# Nanobody variants against a YqcC family protein

The target is a YqcC family protein from Cellvibrionaceae, possibly a single domain of it.

Target sequence: MNKQRAAIAVLLFKLETELRELQLWQNQPPSKEALASTQPFCLDTLELHQWLQFVFIKRISQLLDSGGALPNRCDITPYAEEYWPSSDSSFESLLSCLRQLDAAFVDNG

Starting nanobody, numbered sequentially along the chain: QVQLQESGGGLVQTGGSLRLSCKASGRTAGVFIMAWSRQAPGKQREFVASISVEEGFTYYSGSVKGRFTVSRDNAKETVYLQMNDLKPEDSAVYYCAASGSFFPSRKLSGYDYWGRGTQVTVSS

Predicted complex (target, then binder):
């Protein structure tokens, strides 16, 4: 596992930890209809923390485990900052983690 | 690195239907989102619809929602745009696009690869 992949793996664990600290980590997944919805990107059927847990973390972990190609960027932060405004300091650590994740995916270009 | 080839354009009457295809080839393992855009003469290119390749999640612009459907084949190599109830204002060159970003972009600047386009002409 190269340095980029190792960094992303660490950040996914931190993301899970941040979601648990905020009481946003769910034991029960969303309905299969919500996860399989043809609506825009599950973001109209899932809260952002649900998308992070059940779509993002799940998919990136699968790619890391299989050695598959990672996205060349992620761009979660601009959406997350509208969803959890920085004026609410309780989300600062979560937003910082998302910023680090977005940076970790960016190509060397 | 990724090549996109559109097909299926042509001439159709108002109220008719047309199905566009976009085949992705090359280093497609890094493609996470595919999309359709269009450009009419004298107008700016506009977003039409997108689909996440692995999950199948879709997004539509307001002007086509309810009339157009984006989908993909079982091999996830080809994306389709089914266009129903076509109107003269749908006439444009339709472009396929692809992104290596995991989070969907609503802006055209978020797409890394573009096809050459296919002409759709809707006559009255």
């Amino acid at each position: 596992m190269n340095k980029q992949r190792a960094a992303i793996a660490v950040l996914l664990f931190k993301l899970e930890t941040e979601l648990r600290e905020l009481q946003l980590w769910q034991n029960q997944p969303p309905s299969k209809e919500a996860l399989a919805s043809t609506q825009p990107f599950c973001l109209d059927t899932l809260e952002l923390h649900q998308w992070l847990q059940f779509v993002f973390i799940k998919r990136i972990s699968q790619l890391l485990d299989s050695g598959g190609a990672l996205p060349n960027r992620c761009d979660i932060t601009p959406y997350a900052e509208e969803y959890w405004p920085s004026s609410d300091s309780s989300f600062e650590s979560l937003l910082s983690c998302l910023r680090q994740l977005d940076a970790a995916f960016v190509d060397n270009g | 690195q990724v090549q996109l080839q559109e097909s299926g354009g042509g001439l159709v009457q108002t109220g008719g239907s047309l199905r566009l295809s976009c085949k992705a080839s090359g280093r497609t393992a890094g493609v996470f989102i595919m999309a359709w855009s269009r450009q009419a003469p004298g107008k700016q290119r506009e977003f039409v619809a997108s689909i996440s390749v692995e999950e199948g999640f879709t997004y539509y612009s307001g002007s086509v929602k309810g009339r157009f459907t984006v989908s993909r084949d079982n091999a996830k190599e080809t994306v389709y745009l089914q266009m129903n109830d076509l109107k003269p204002e749908d006439s444009a060159v339709y472009y396929c696009a692809a992104s290596g970003s995991f989070f969907p972009s609503r802006k055209l600047s978020g797409y890394d690869y573009w096809g050459r386009g296919t002409q759709v002409t809707v006559s009255s």

All structures and binding outcomes here were computed; none was measured.

## S99G

S99G, in the binder's CDR3, was predicted to bind less well than the starting design. Serine had hydrogen-bonded to target R73, whereas glycine kept no steady contact, and binder I33 and S52 also lost their packing against target F41. The missing hydroxyl or a looser loop may have been responsible, and the starting design remained the current lead.

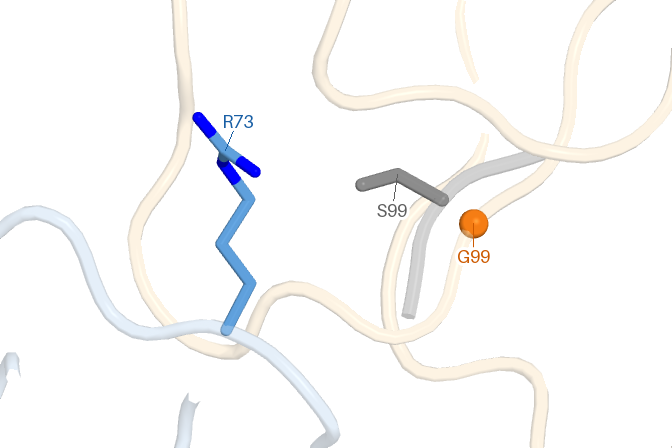
S99G near target R73, with the old side chain gray, the new one orange and target residues blue. Here and below, any dashes link polar atoms that lie close in one sampled model; the text goes by what most predictions agree on, which may be fewer bonds.

## F103L

F103L, also in CDR3, was a predicted gain for binding and became the current lead. Phenylalanine had touched target L43, W51, D75, I76 and Y79, with a backbone hydrogen bond to C74. Leucine touched only F41 and W51.

Elsewhere, binder F32, S101 and F102 gained contacts with target A69, N72 and C74, respectively, while binder I33, S52 and F57 left target F41. The smaller hydrophobic side chain may have let its neighbors settle better.

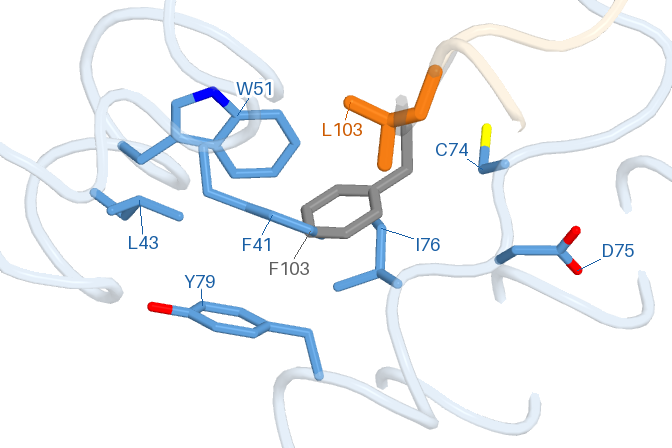
F103L with target F41, L43, W51, C74, D75, I76 and Y79.

## F102Y

Carrying F102Y in CDR3, the binder was expected to attach about as firmly as before, so the lead stood. Phenylalanine had packed against target W51, F56, R59 and I60 in the helices and P71 and C74 in a loop, while bonding backbone to backbone with R73. Tyrosine kept all of this except I60, suggesting that the aromatic ring mattered and an added hydroxyl was tolerable.

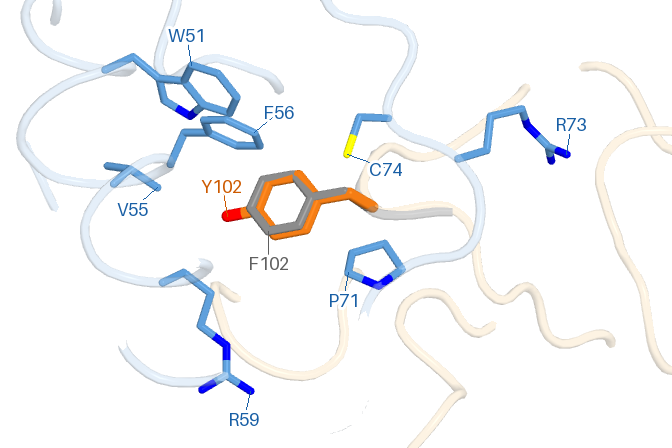
F102Y with target W51, V55, F56, R59, P71, R73 and C74.

## S101R

S101R, in CDR3, brought no real change in predicted affinity and was not kept. Like serine, arginine packed against target R73 and bonded through its backbone to N72. It added a salt bridge to target D75 but put positive charge beside R73, and hydrogen bonds from binder positions 101 and 110 to R73 disappeared. These effects plausibly cancelled.

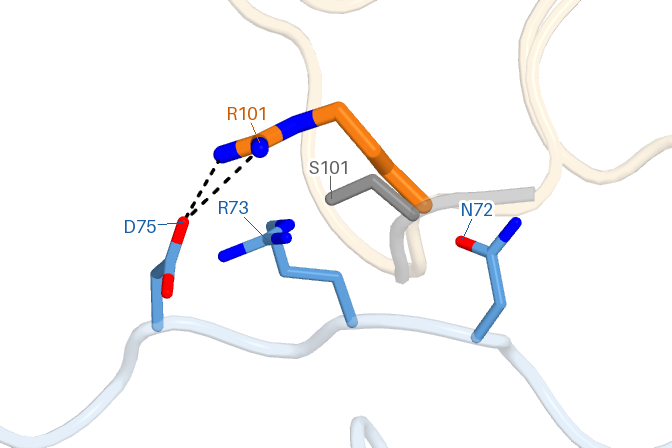
S101R with target N72, R73 and D75.

## F102V/P104Q

The CDR3 pair F102V/P104Q was a large predicted loss and was dropped. No reliable bound structure emerged. Valine probably could not fill the space of F102's ring, while replacing P104, which had no steady target contact, may have relaxed the loop. Their effects could not be separated.

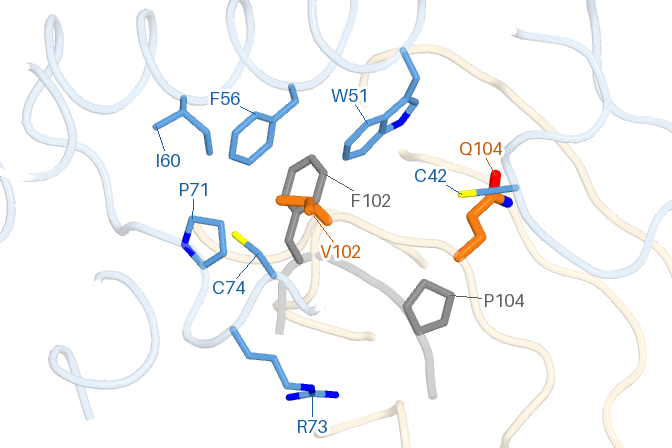
F102V/P104Q with target C42, W51, F56, I60, P71, R73 and C74.

## F102N

With F102N alone, the binder was predicted to hold far less firmly, and the current lead stayed. The variant could not be placed on the target with confidence. A small, polar amide was presumably a poor substitute for a ring nestled among target W51, F56, I60 and P71.

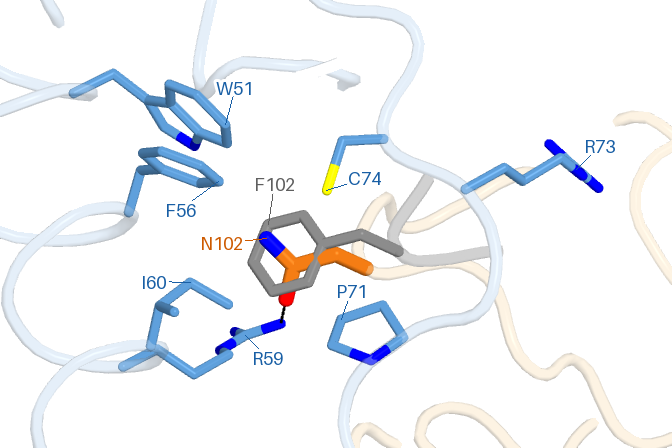
F102N with target W51, F56, R59, I60, P71, R73 and C74.

## F102R/D112E

Predicted affinity fell steeply with F102R/D112E, both in CDR3, and neither was retained. The binding geometry was again uncertain. Arginine would bring charge into a largely hydrophobic site flanked by target R59 and R73, while glutamate lengthened the side chain that had formed a salt bridge with R73. Position 102 was the likelier cause, though it was not isolated.

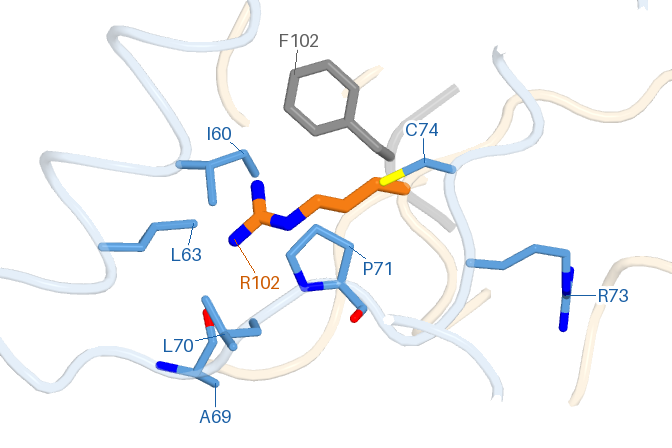
F102R, laid onto the earlier design's pose, with target I60, L63, A69, L70, P71, R73 and C74.

## G30M/E55F

G30M in CDR1 and E55F in CDR2 together were a loss for modelled binding and were discarded. Methionine, like glycine, only grazed target A69. Binder E55 gave up a salt bridge with target R59 as phenylalanine packed against target V55 and R59, and binder F32 lost target A69. Trading a charge pair for packing may have been unfavorable, but neither replacement was tested alone.

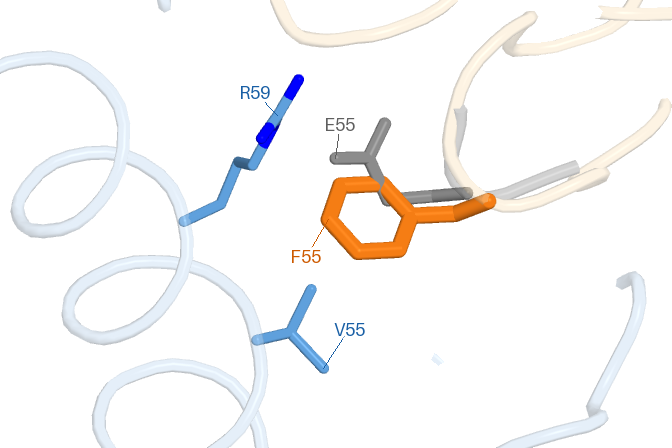
E55F in the binder with target V55 and R59.

## G30L

Carrying G30L, the binder was expected to attach more firmly, and this variant became the current lead. Leucine in CDR1 merely brushed target A69, as glycine had, and binder F32 lost its packing there. The contacts did not explain the improvement.

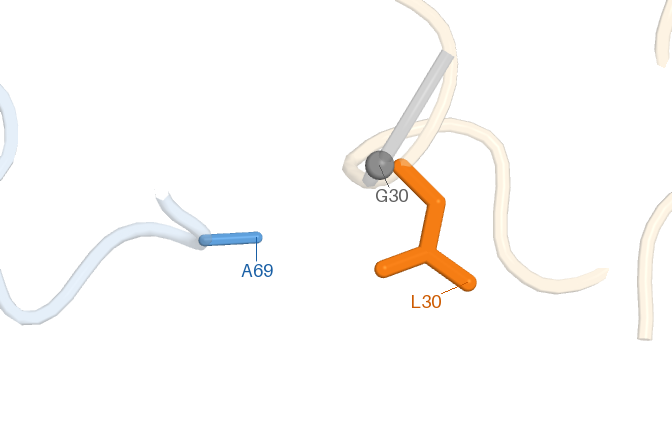
G30L beside target A69.

## L103F

L103F, restoring the original CDR3 residue, caused a steep decline in predicted affinity, so leucine stayed. The ring left target F41 for W51, D75, I76 and Y79 and regained the backbone bond to C74.

Despite some gains elsewhere, binder T58 and S101 lost hydrogen bonds to target T38 and N72, and binder F102 lost target I60. The bulkier residue seemed to win its own contacts at the expense of others.

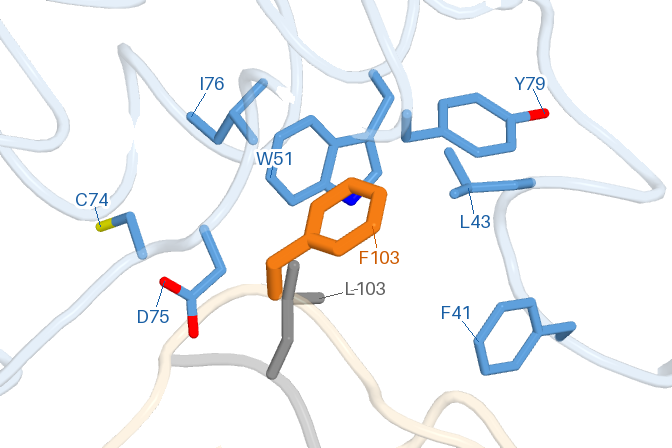
L103F with target F41, L43, W51, C74, D75, I76 and Y79.

## F102E

F102E was a large loss for computed binding and was set aside. No dependable bound arrangement was found. Although target R59 and R73 offered positive charge nearby, a carboxylate apparently could not replace the ring's hydrophobic packing.

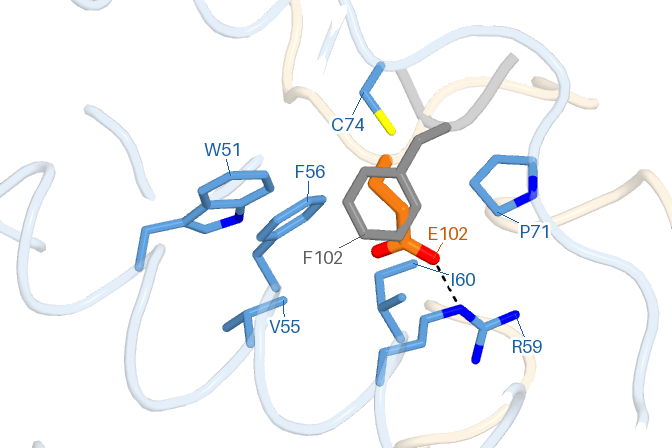
F102E with target W51, V55, F56, R59, I60, P71 and C74.

## G100H

With G100H in CDR3, the binder was predicted to attach less firmly, so glycine remained. Histidine preserved the backbone hydrogen bond with target N72 and added packing against it. However, binder S101 lost its own bond to N72, and binder Y59 came away from target P40. A side chain here may have crowded the loop's close approach.

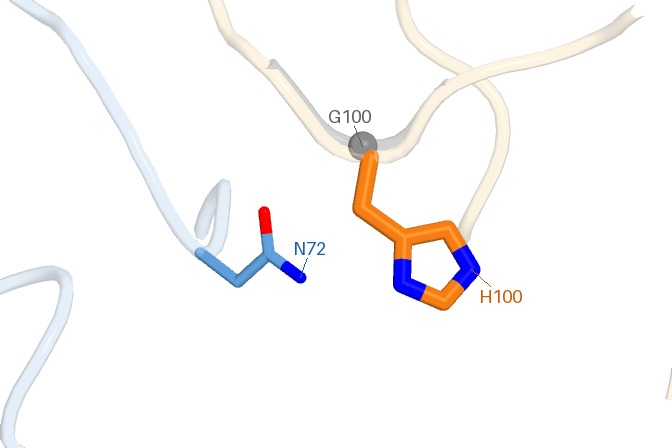
G100H beside target N72.

## F57Y

F57Y, in CDR2, improved predicted affinity and became the current lead. Tyrosine kept phenylalanine's packing against the target loop residues T38, Q39, P40 and C42 and added a hydrogen bond to W51. A hydroxyl that found a partner without disturbing the ring was the likely benefit. Binder E55 lost its salt bridge to target R59, which therefore seemed dispensable here.

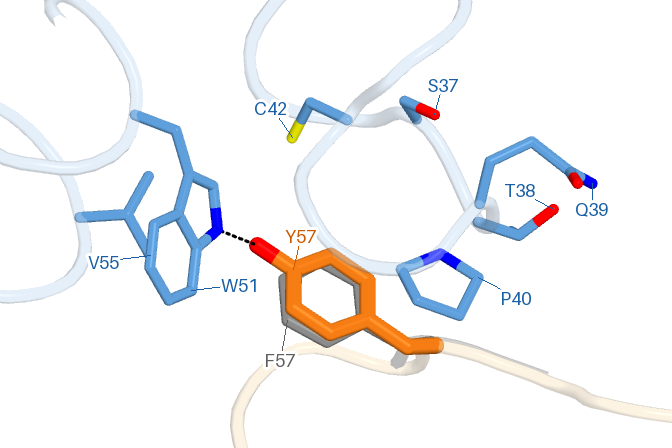
F57Y with target S37, T38, Q39, P40, C42, W51 and V55.

## T58S

T58S, next along CDR2, was roughly neutral for predicted binding and was not adopted. Both residues hydrogen-bonded to target T38 backbone to backbone, which probably explained why threonine's methyl group mattered little.

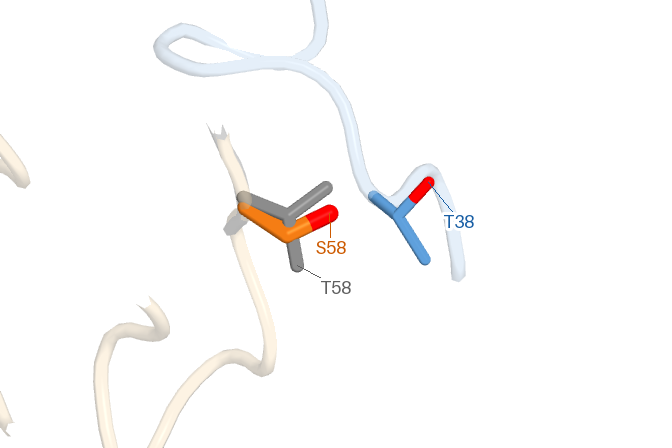
T58S beside target T38.

## I33T/G110D

Carrying I33T in CDR1 and G110D in CDR3, the binder was expected to hold more firmly, and both entered the current lead. Neither position had a steady target contact before or after, and binder S101 and D112 lost hydrogen bonds to target N72. The contacts offered no explanation, and neither replacement could be credited alone.

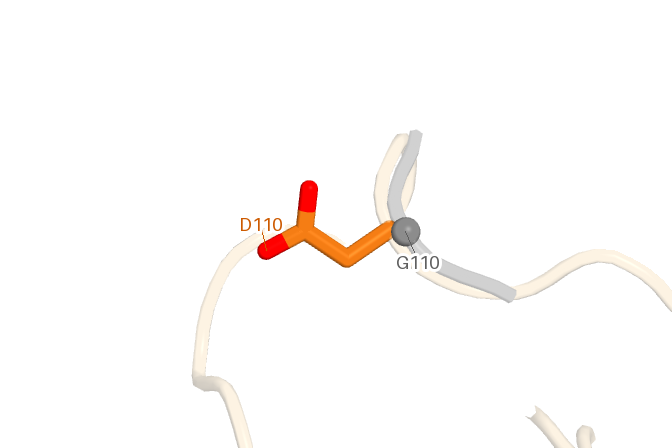
G110D, with no target residue close enough to be drawn.

## G100E/L103F

Predicted affinity dropped sharply with the CDR3 pair G100E/L103F, which was not kept. Glutamate packed against and hydrogen-bonded to target N72, but glycine's backbone-to-backbone bond was gone. Phenylalanine exchanged target F41 for W51, Y79 and a backbone bond with C74.

The binder shifted: its S101 gained bonds to target C74 and D75, but its Y57 left target T38, Q39 and P40. This fitted the earlier signs that bulk was unwelcome at both positions, without showing which mattered more.

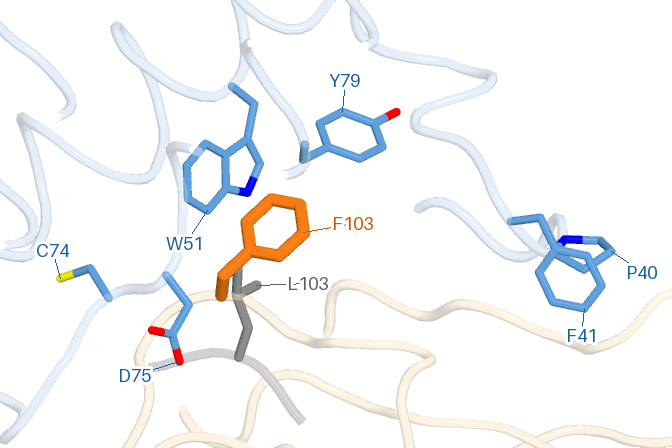
L103F with target P40, F41, W51, C74, D75 and Y79.

## A29S/S101R

A29S in CDR1 with S101R in CDR3 was about neutral for modelled binding, leaving the current lead in place. Position 29 only skimmed target A69 as either residue. Arginine kept serine's packing against target R73 and again formed a salt bridge with D75, perhaps offset by repulsion from R73.

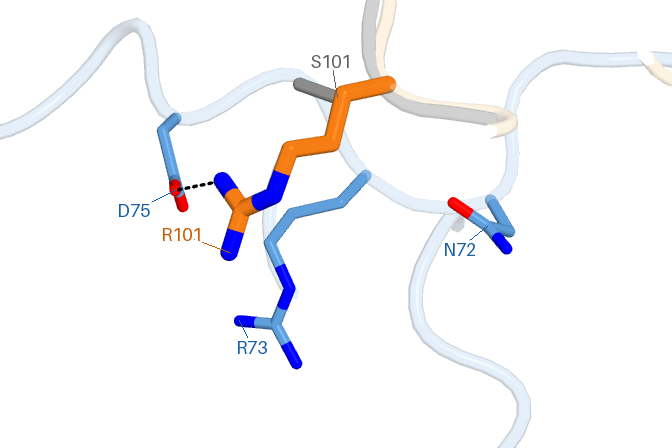
S101R with target N72, R73 and D75.

## The final design

The best design carried G30L/I33T/F57Y/F103L/G110D. It was predicted to bind far better than the starting nanobody, with a confidently modelled interface.

Final sequence: QVQLQESGGGLVQTGGSLRLSCKASGRTALVFTMAWSRQAPGKQREFVASISVEEGYTYYSGSVKGRFTVSRDNAKETVYLQMNDLKPEDSAVYYCAASGSFLPSRKLSDYDYWGRGTQVTVSS

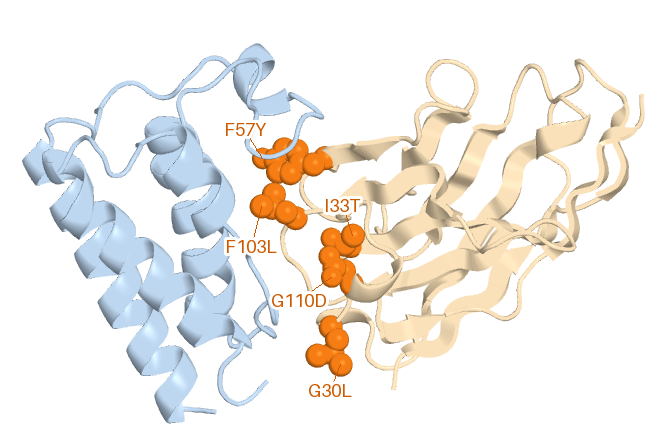
The whole final complex, with the target pale blue, the binder pale orange and side chains that differ from the start as orange spheres.

## What this target wants from a binder

Above all, the predictions favored an aromatic ring at binder position 102, among target W51, F56, R59, I60, P71 and C74. Phenylalanine and tyrosine both served. Around it, they favored glycine at 100, bonded to the backbone of target N72, and leucine at 103 against target F41. Position 101 accepted serine or arginine, and serine was preferred to glycine at 99.

In CDR2, they favored tyrosine at 57, lying along the target's T38–C42 loop and hydrogen-bonding to W51, with threonine or serine at 58 pairing with the backbone of target T38. Binder F32 against target L63 and A69–P71, binder E54 against target R59, and binder Y59 against target P40 completed the interface but were never varied. G30L and the pair I33T/G110D helped predicted binding for reasons the contacts did not reveal.

The predictions argued against non-aromatic residues at 102, phenylalanine at 103 and bulky side chains at 100. Extra contacts at one position were a poor guide when the rest of the interface gave way to make them.